# Replacements in a minibinder against a spore coat protein

The target is a spore coat protein from Bacillota, possibly a single domain of it.

Target sequence: MAGLTTKELGLIEDNLRQEHLMVQKYNMYANQVKDPEIKNLCQQLRDLHQSHTDILMKHLNEASKMQ

Starting binder sequence: DLDTLDDALKEASGEPNAFARALVKVQMPIAKKEFKIIKKVLKKKKDKLAKKVVKKILKEAIKEYKKVVNNIIKQFGLDEFKEEFEDILDEADQ

Structure prediction before any mutation:
């Protein structure tokens, strides 16, 4: 039951940063756009990236427990 | 989709190159799917301003996935995925 290596943790952290930026960006677009179809698209994309964030956070949290 | 990412990360844990490889193998089809979702909306919009907004969303998505995937490929010497990813990007750009 190995924890993540330093390089694996770095990859997760880099990917988390990117996923968080995409969540923020799509949320901002969803709030600014009037067209309901484009607003829904941005909400879909926001939620998709949030789901990716949740999985990456799960792995990061599990790694910190096994340190 | 989410199960696939979780499964790939579980399988690859403990070996950095295997982990990086698994991440690229999952990120490429995720990117392709995201570009398809955006392009579906782009094809539906007739209004010039609406099309411009959706095109901007697509360009930004391409830029962000380029950063993630190309950096992993470069950092871990995963050139075997470079052509496949470039094909995905070219298809998205049309």
């Amino acid at each position: 039951m190995a924890g993540l290596t330093t390089k694996e943790l770095g990859l997760i952290e880099d990917n988390l940063r990117q996923e968080h930026l995409m969540v923020q960006k799509y949320n901002m677009y969803a709030n600014q756009v009037k067209d309901p179809e484009i607003k829904n698209l941005c909400q879909q994309l926001r939620d998709l990236h949030q789901s990716h964030t949740d999985i990456l956070m799960k792995h990061l949290n599990e790694a910190s427990k096994m340190q | 989709d989410l199960d696939t990412l979780d499964d790939a990360l579980k399988e690859a844990s403990g070996e950095p190159n295997a982990f990086a490889r698994a991440l690229v193998k999952v990120q490429m089809p995720i990117a392709k799917k995201e570009f398809k979702i955006i392009k579906k909306v782009l094809k539906k919009k007739k209004d010039k301003l609406a099309k411009k907004v959706v095109k901007k969303i697509l360009k930004e998505a391409i830029k962000e996935y380029k950063k993630v995937v190309n950096n992993i490929i470069k950092q871990f010497g995963l050139d075997e995925f470079k052509e496949e990813f470039e094909d995905i990007l070219d298809e998205a750009d049309q």

All structures and outcomes here are computed predictions, plausible but not verified by measurement.

## I38->L

Binder I38, in helix 2, rests against target L41 and L45. Is I38->L likely to make the binder stickier toward the target?

No, it is predicted to be much less sticky, so the starting design remains the current lead. Leucine keeps target L45 but loses L41, and several other contacts rearrange. The two side chains are equal in size, which suggests that branching matters on this hydrophobic patch.

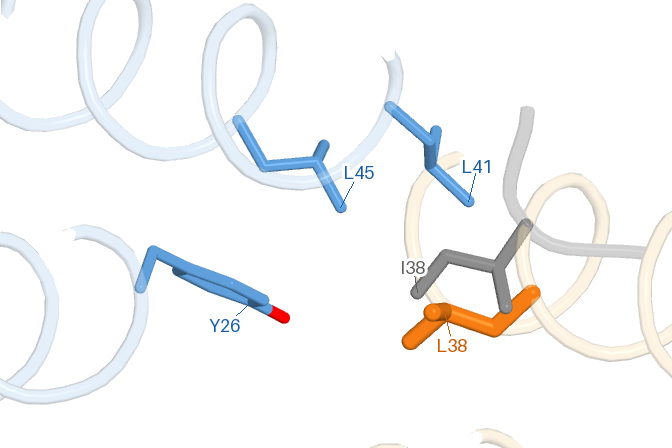
I38->L with target Y26, L41 and L45, showing the old side chain in gray, the new one in orange and the target's residues in blue. Each close-up shows one of several predicted models, with close polar atoms joined by dashes; the discussion ignores those that don't recur across predictions.

## G14->D, K45->N and E64->T

In the binder's loops, G14 makes a backbone hydrogen bond to target E8, and K45 forms salt bridges with target D35 and E37. In helix 3, E64 hydrogen-bonds to target Q18, touches M22 and pairs with K25. Do G14->D, K45->N and E64->T weaken or strengthen binding?

They weaken predicted binding greatly and are dropped. The binder cannot be placed reliably on the target, so its new contacts are unknown. Removing salt bridges and adding an acid near target E8 could both contribute.

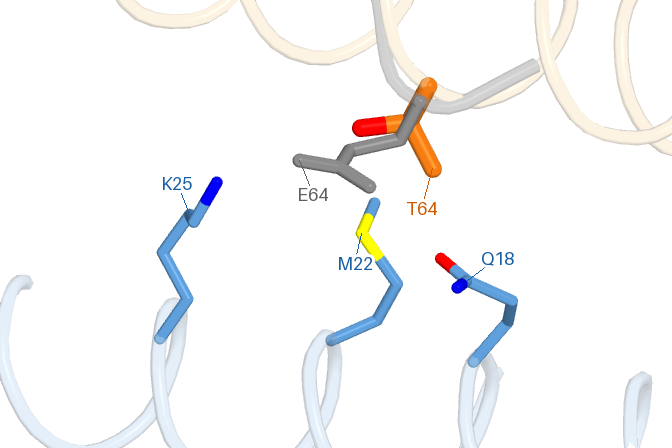
E64->T with target Q18, M22 and K25.

## V53->L, E64->D and V68->I

Along binder helix 3, V53 touches target I38, E64 engages target Q18, M22 and K25, and V68 lies against target Q18. Is the variant with V53->L, E64->D and V68->I worth synthesizing if my goal is tighter binding?

Yes, likely so: predicted binding improves, and it becomes the current lead. L53 reaches target V33 as well as I38, while D64 and I68 keep their predecessors' partners. Binder Q75 gains a backbone hydrogen bond with target K7, though binder G14 and Q27 lose hydrogen bonds. Fuller hydrophobic packing may explain the gain, but no single replacement can be credited.

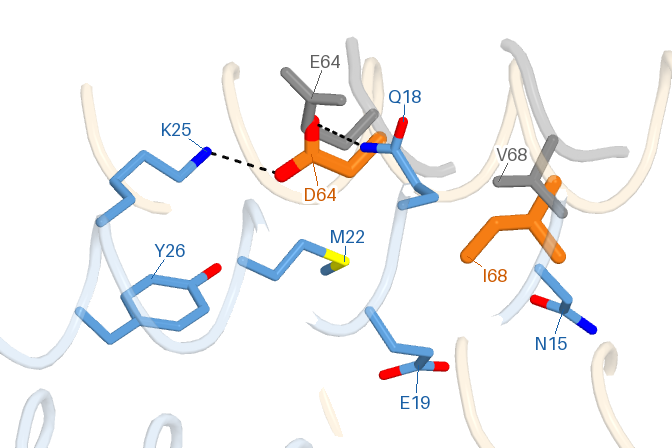
E64->D and V68->I with target N15, Q18, E19, M22, K25 and Y26.

## A61->R

Binder A61, in helix 3, only grazes target Y26. Should I prioritize A61->R when choosing which binders to make?

No, deprioritize it; predicted binding falls sharply. Arginine lies against target M22 and Y26 and hydrogen-bonds to Y26 and H49, but packing is lost elsewhere, including that of binder I38 with target L41. A long, charged side chain may crowd this spot and disturb the wider fit.

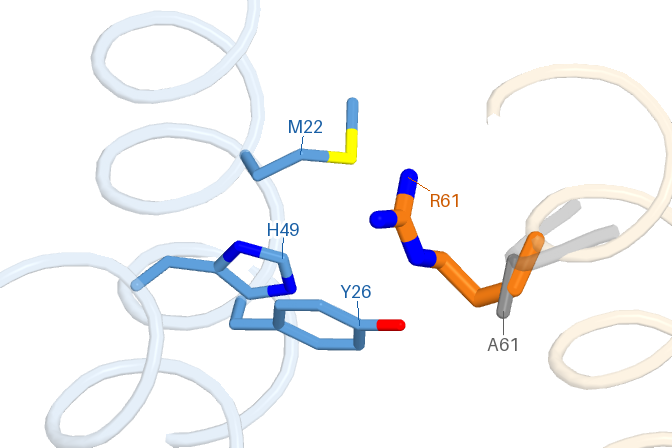
A61->R with target M22, Y26 and H49.

## P16->V, V54->I and I68->V

Binder loop residue P16 brushes target T5 and E8. In helix 3, V54 meets target I38 and I68 meets target Q18. Are P16->V, V54->I and I68->V likely to make the binder stickier?

No, it is expected to be far less sticky, and the current lead stands. V16 settles against target K7 and E8, and the other two positions keep their partners. Binder Q75 and F76 both lose hold of target K7, so V16 may compete with them, although its effect is not isolated.

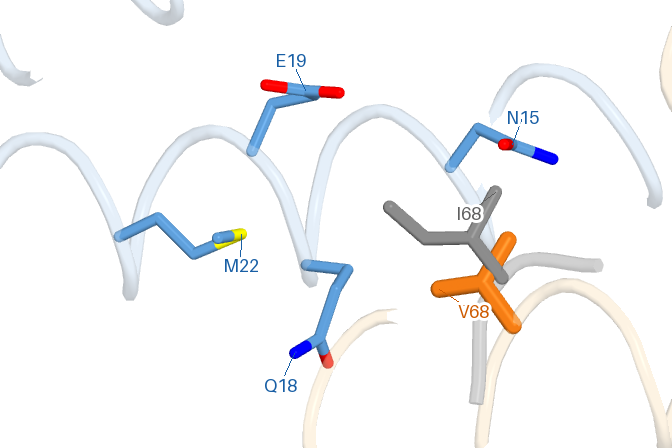
I68->V with target N15, Q18, E19 and M22.

## P16->Y

Binder P16 makes only glancing contact with target T5 and E8. Does P16->Y weaken or strengthen binding?

Neither; predicted binding is about steady, and proline stays. Tyrosine finds no lasting partner, and binder S13 loses contact with target M1. The ring probably adds little because it does not settle on the target.

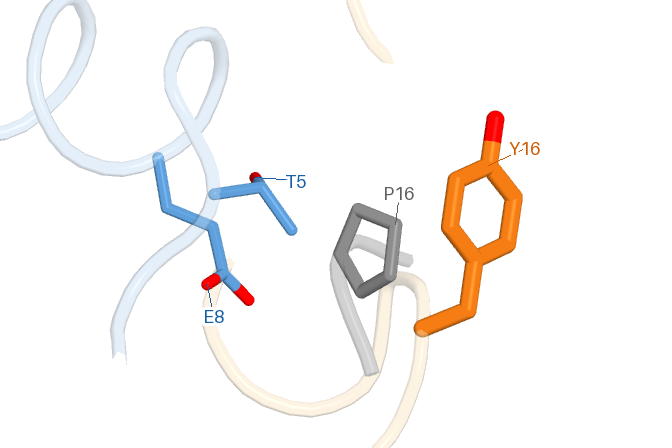
P16->Y with target T5 and E8.

## D6->I, V41->I and E60->W

Binder D6, in helix 1, touches target I55, pairs with K58 and hydrogen-bonds to H59. Binder V41, in helix 2, meets target L41, while E60, in helix 3, pairs with target K25 and hydrogen-bonds to Y29. Is the variant with D6->I, V41->I and E60->W worth synthesizing for tighter binding?

No, it is predicted to bind much worse. I41 keeps target L41 and W60 leans on target Y29, but I6 has no stable contact, and binder L2, L5 and L9 lose packing. The likely cost is trading two acids that complement target lysines for side chains that cannot.

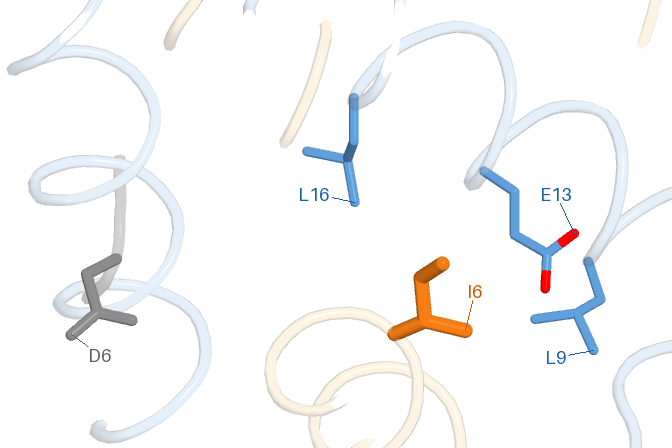
D6->I with target L9, E13 and L16, the old binder overlaid on the new pose.

## D1->S

D1, at the binder's N-terminus, has no consistent contact with the target. Should I prioritize D1->S?

Yes, prioritize it; predicted binding rises, and this variant becomes the current lead. Serine only skims target L48 and H52, and binder S13 loses contact with target M1. These contacts do not explain the improvement.

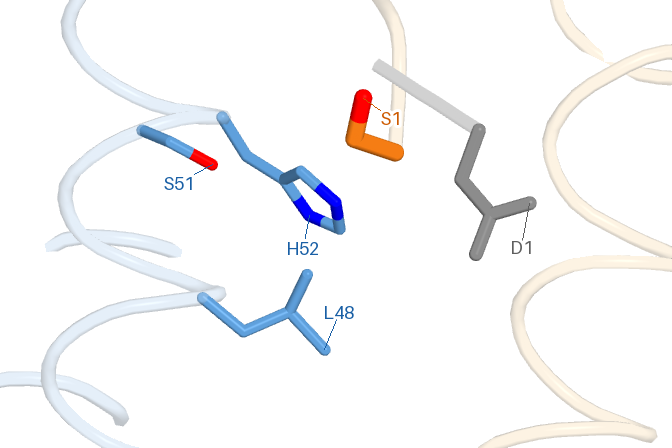
D1->S with target L48, S51 and H52.

## S13->V, Q27->K and I68->V

Binder loop residue S13 now has no steady partner. Q27, in helix 2, hydrogen-bonds to target N15, and I68 rests on target Q18. Are S13->V, Q27->K and I68->V likely to make the binder stickier?

No, it is modelled as much less sticky. K27 keeps the bond to target N15 and adds a salt bridge with E19, while V13 brushes target M1 and A2. V68, however, leaves target Q18 and only grazes N15, and binder D64 loses its hydrogen bond to target Q18. Loosening there may outweigh the new salt bridge, though any of the three replacements could contribute.

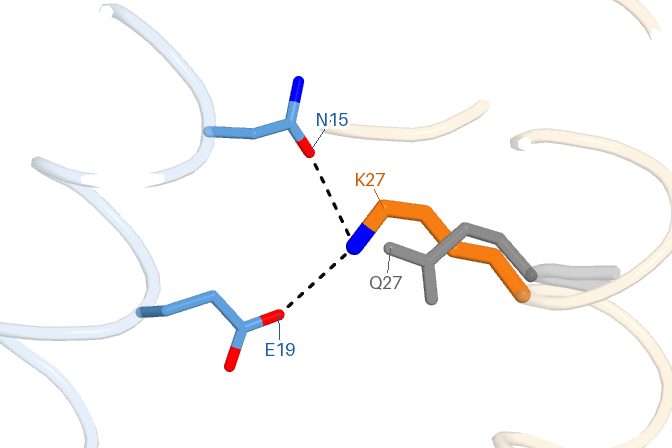
Q27->K with target N15 and E19.

## S1->Y, I38->W and V41->E

Binder S1 skims target L48 and H52. In helix 2, I38 sits against target L41 and L45, and V41 also meets target L41. Do S1->Y, I38->W and V41->E weaken or strengthen binding?

They weaken it greatly in the prediction. Y1 finds no stable partner, whereas W38 spreads over target Y26, I38, L41, C42 and L45 and hydrogen-bonds to Y26. E41 still touches target L41 but sits near the target's acidic D35 and E37. Charge repulsion, crowding by tryptophan or both may outweigh the added packing.

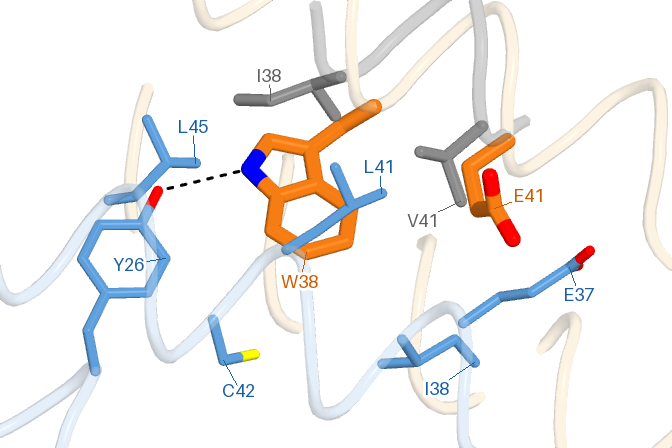
I38->W and V41->E with target Y26, E37, I38, L41, C42 and L45.

## A50->N

Binder A50, in helix 3, lightly touches target D35 and I38. Is the A50->N variant worth synthesizing if I want tighter binding?

Probably not; predicted binding looks unchanged, and the current lead stays. Asparagine touches the same residues just as lightly. Binder L49 gains contact with target I38, but binder K45 loses its salt bridges and binder L53 loses target V33. These changes may roughly cancel.

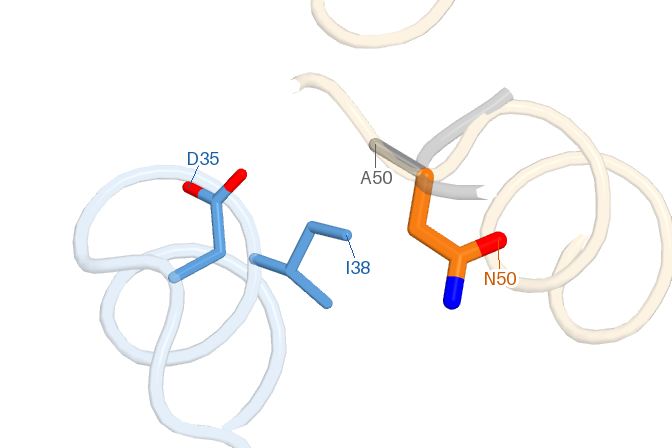
A50->N with target D35 and I38.

## I68->D

Binder I68 lies against target Q18, one helical turn from binder D64. Should I put I68->D high on my list?

No, move it down; computed binding falls. Aspartate still touches target Q18, and binder Q75 gains packing with target K7, but binder D64 loses its hydrogen bond to Q18. A second acid may unsettle D64 while offering less nonpolar surface than isoleucine.

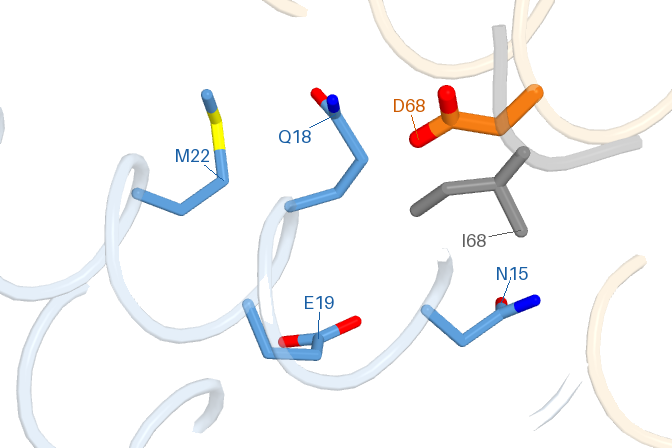
I68->D with target N15, Q18, E19 and M22.

## E34->I

Binder E34, in helix 2, lies along target L45 and H49 and hydrogen-bonds to that histidine. Is E34->I likely to make the binder stickier?

No, it is predicted to be less sticky. Isoleucine meets target L45 and L48 but gives up H49, and the bond from binder D64 to target Q18 also disappears. This site seems to suit glutamate, whose stem can pack against leucine while its tip accepts a hydrogen bond.

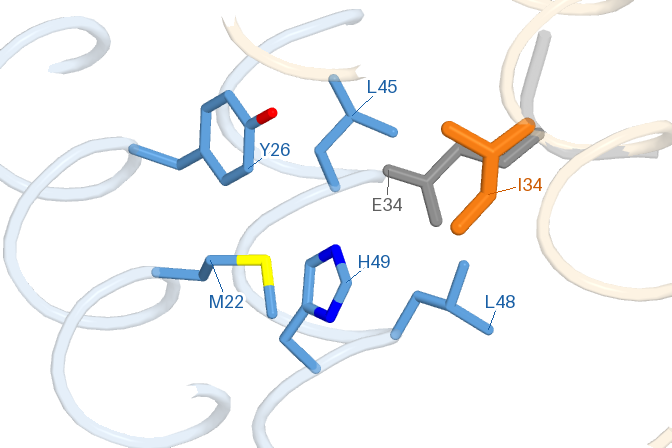
E34->I with target M22, Y26, L45, L48 and H49.

## D6->T, F19->W and I57->V

Binder D6 pairs with target K58 and hydrogen-bonds to H59. F19, in helix 2, nestles among target L4, E8, I12 and H59, and I57, in helix 3, rests on target Y29. Do D6->T, F19->W and I57->V weaken or strengthen binding?

They weaken modelled binding and are not kept. W19 retains phenylalanine's partners and adds a backbone hydrogen bond with target E8. T6 only grazes target H59, and V57 trades target Y29 for faint contacts with Y26, L41, C42 and L45. The lost salt bridge and looser packing plausibly outweigh anything tryptophan adds.

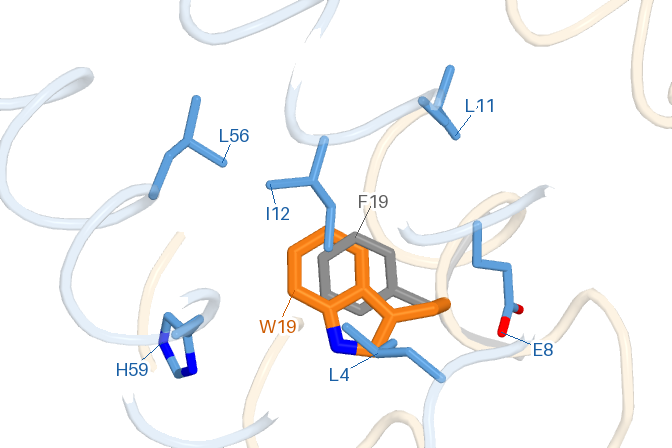
F19->W with target L4, E8, L11, I12, L56 and H59.

## I37->M

Binder I37, in helix 2, just reaches target L41 and Q44. Is the I37->M variant worth making for tighter binding?

Probably not; binding is predicted to be about the same, so isoleucine stays. Methionine fits against target L41, Q44 and L45, binder E34 gains a hydrogen bond to target Y26, and binder Y65 meets target M22. The cost of ordering a flexible side chain may offset these gains.

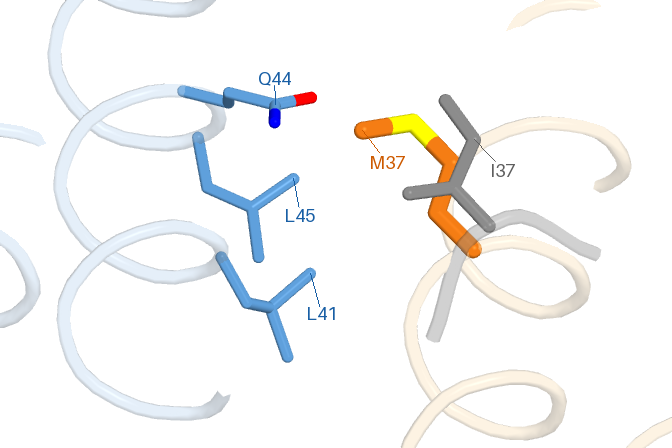
I37->M with target L41, Q44 and L45.

## L2->V, E60->W and Y65->H

L2, near the binder's N-terminus, covers target H52, I55 and L56. In helix 3, E60 pairs with target K25 and hydrogen-bonds to Y29, while Y65 leans on target H49. Should I prioritize L2->V, E60->W and Y65->H together?

No, deprioritize them; predicted binding drops steeply. V2 keeps only target I55, W60 touches target Y29 without glutamate's polar bonds, and H65 scarcely reaches target M22 and H49. Smaller side chains at binder positions 2 and 65 probably loosen the fit. Both variants containing E60->W fare badly, but neither isolates it.

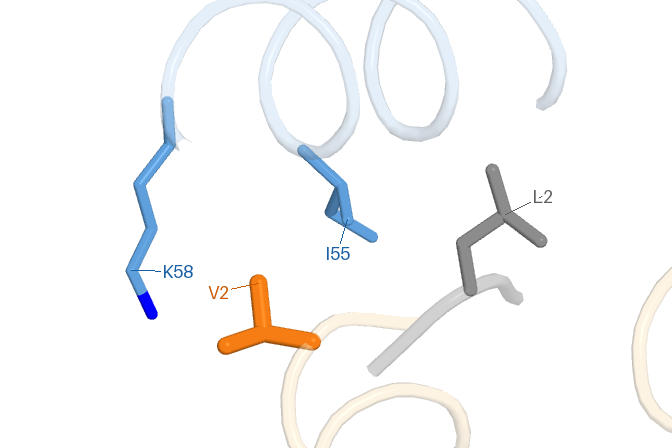
L2->V with target I55 and K58, the old binder overlaid on the new pose.

## I30->S, I37->Q and A50->N

In binder helix 2, I30 rests on target H52 and I37 brushes target L41 and Q44. In helix 3, A50 grazes target D35 and I38. Are I30->S, I37->Q and A50->N likely to make the binder stickier?

Yes, it is predicted to be stickier and becomes the current lead. S30 only skims target H52, but Q37 lies against target L41 and hydrogen-bonds to Q44. N50 now sits firmly against target D35 and I38, hydrogen-bonding to D35. Binder L23 gains packing with target N15, and binder Q27 and E34 gain hydrogen bonds to target E19 and Y26, respectively. Matching the polar rim of the hydrophobic patch may help. Since A50->N alone changes little, the gain appears to need at least one of its companions.

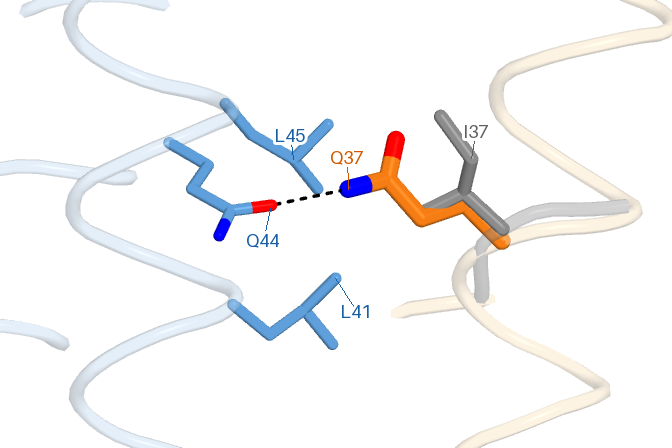
I37->Q with target L41, Q44 and L45.

## D1->S, I30->S, I37->Q, A50->N, V53->L, E64->D and V68->I together

This last variant, carrying seven replacements, is the best overall and is predicted to bind far better than the starting design, with a confidently modelled interface.

Final binder sequence: SLDTLDDALKEASGEPNAFARALVKVQMPSAKKEFKQIKKVLKKKKDKLNKKLVKKILKEAIKDYKKIVNNIIKQFGLDEFKEEFEDILDEADQ

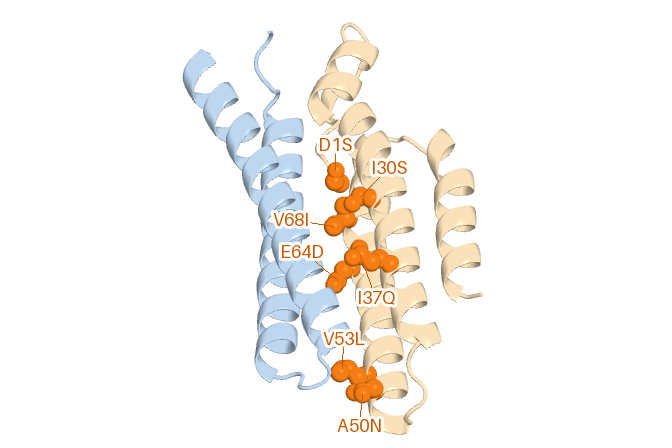
The whole final complex, with the target in pale blue, the binder in pale orange and side chains that differ from the start as orange spheres.

Against this target, the predictions favor closely fitted hydrophobic side chains. Binder I38 and V41 cover the patch around target L41 and L45, and binder L53, V54 and I57 cover target Y29, V33 and I38. Binder L2, F19, Y65, I68 and F76 extend the packing. Single replacements support isoleucine over leucine at binder position 38, isoleucine over aspartate at 68, and small alanine over arginine at 61.

They also favor complementary polar groups, most directly binder E34 facing target H49. The best design has acids at binder positions 6, 60 and 64 for target K58 and K25, lysines at 44 and 45 for target D35 and E37, and amides at 27, 37 and 50 for target N15, E19, Q44 and D35. Those choices rest on modelled contacts and combined replacements, so their individual value is less certain.

The predictions argue against replacing the acids that face target lysines with uncharged residues, placing an acid near target D35 and E37, and forcing bulk into binder positions 38 or 61. Extra contacts alone do not ensure better predicted binding, so each replacement is best judged by what happens across the whole interface.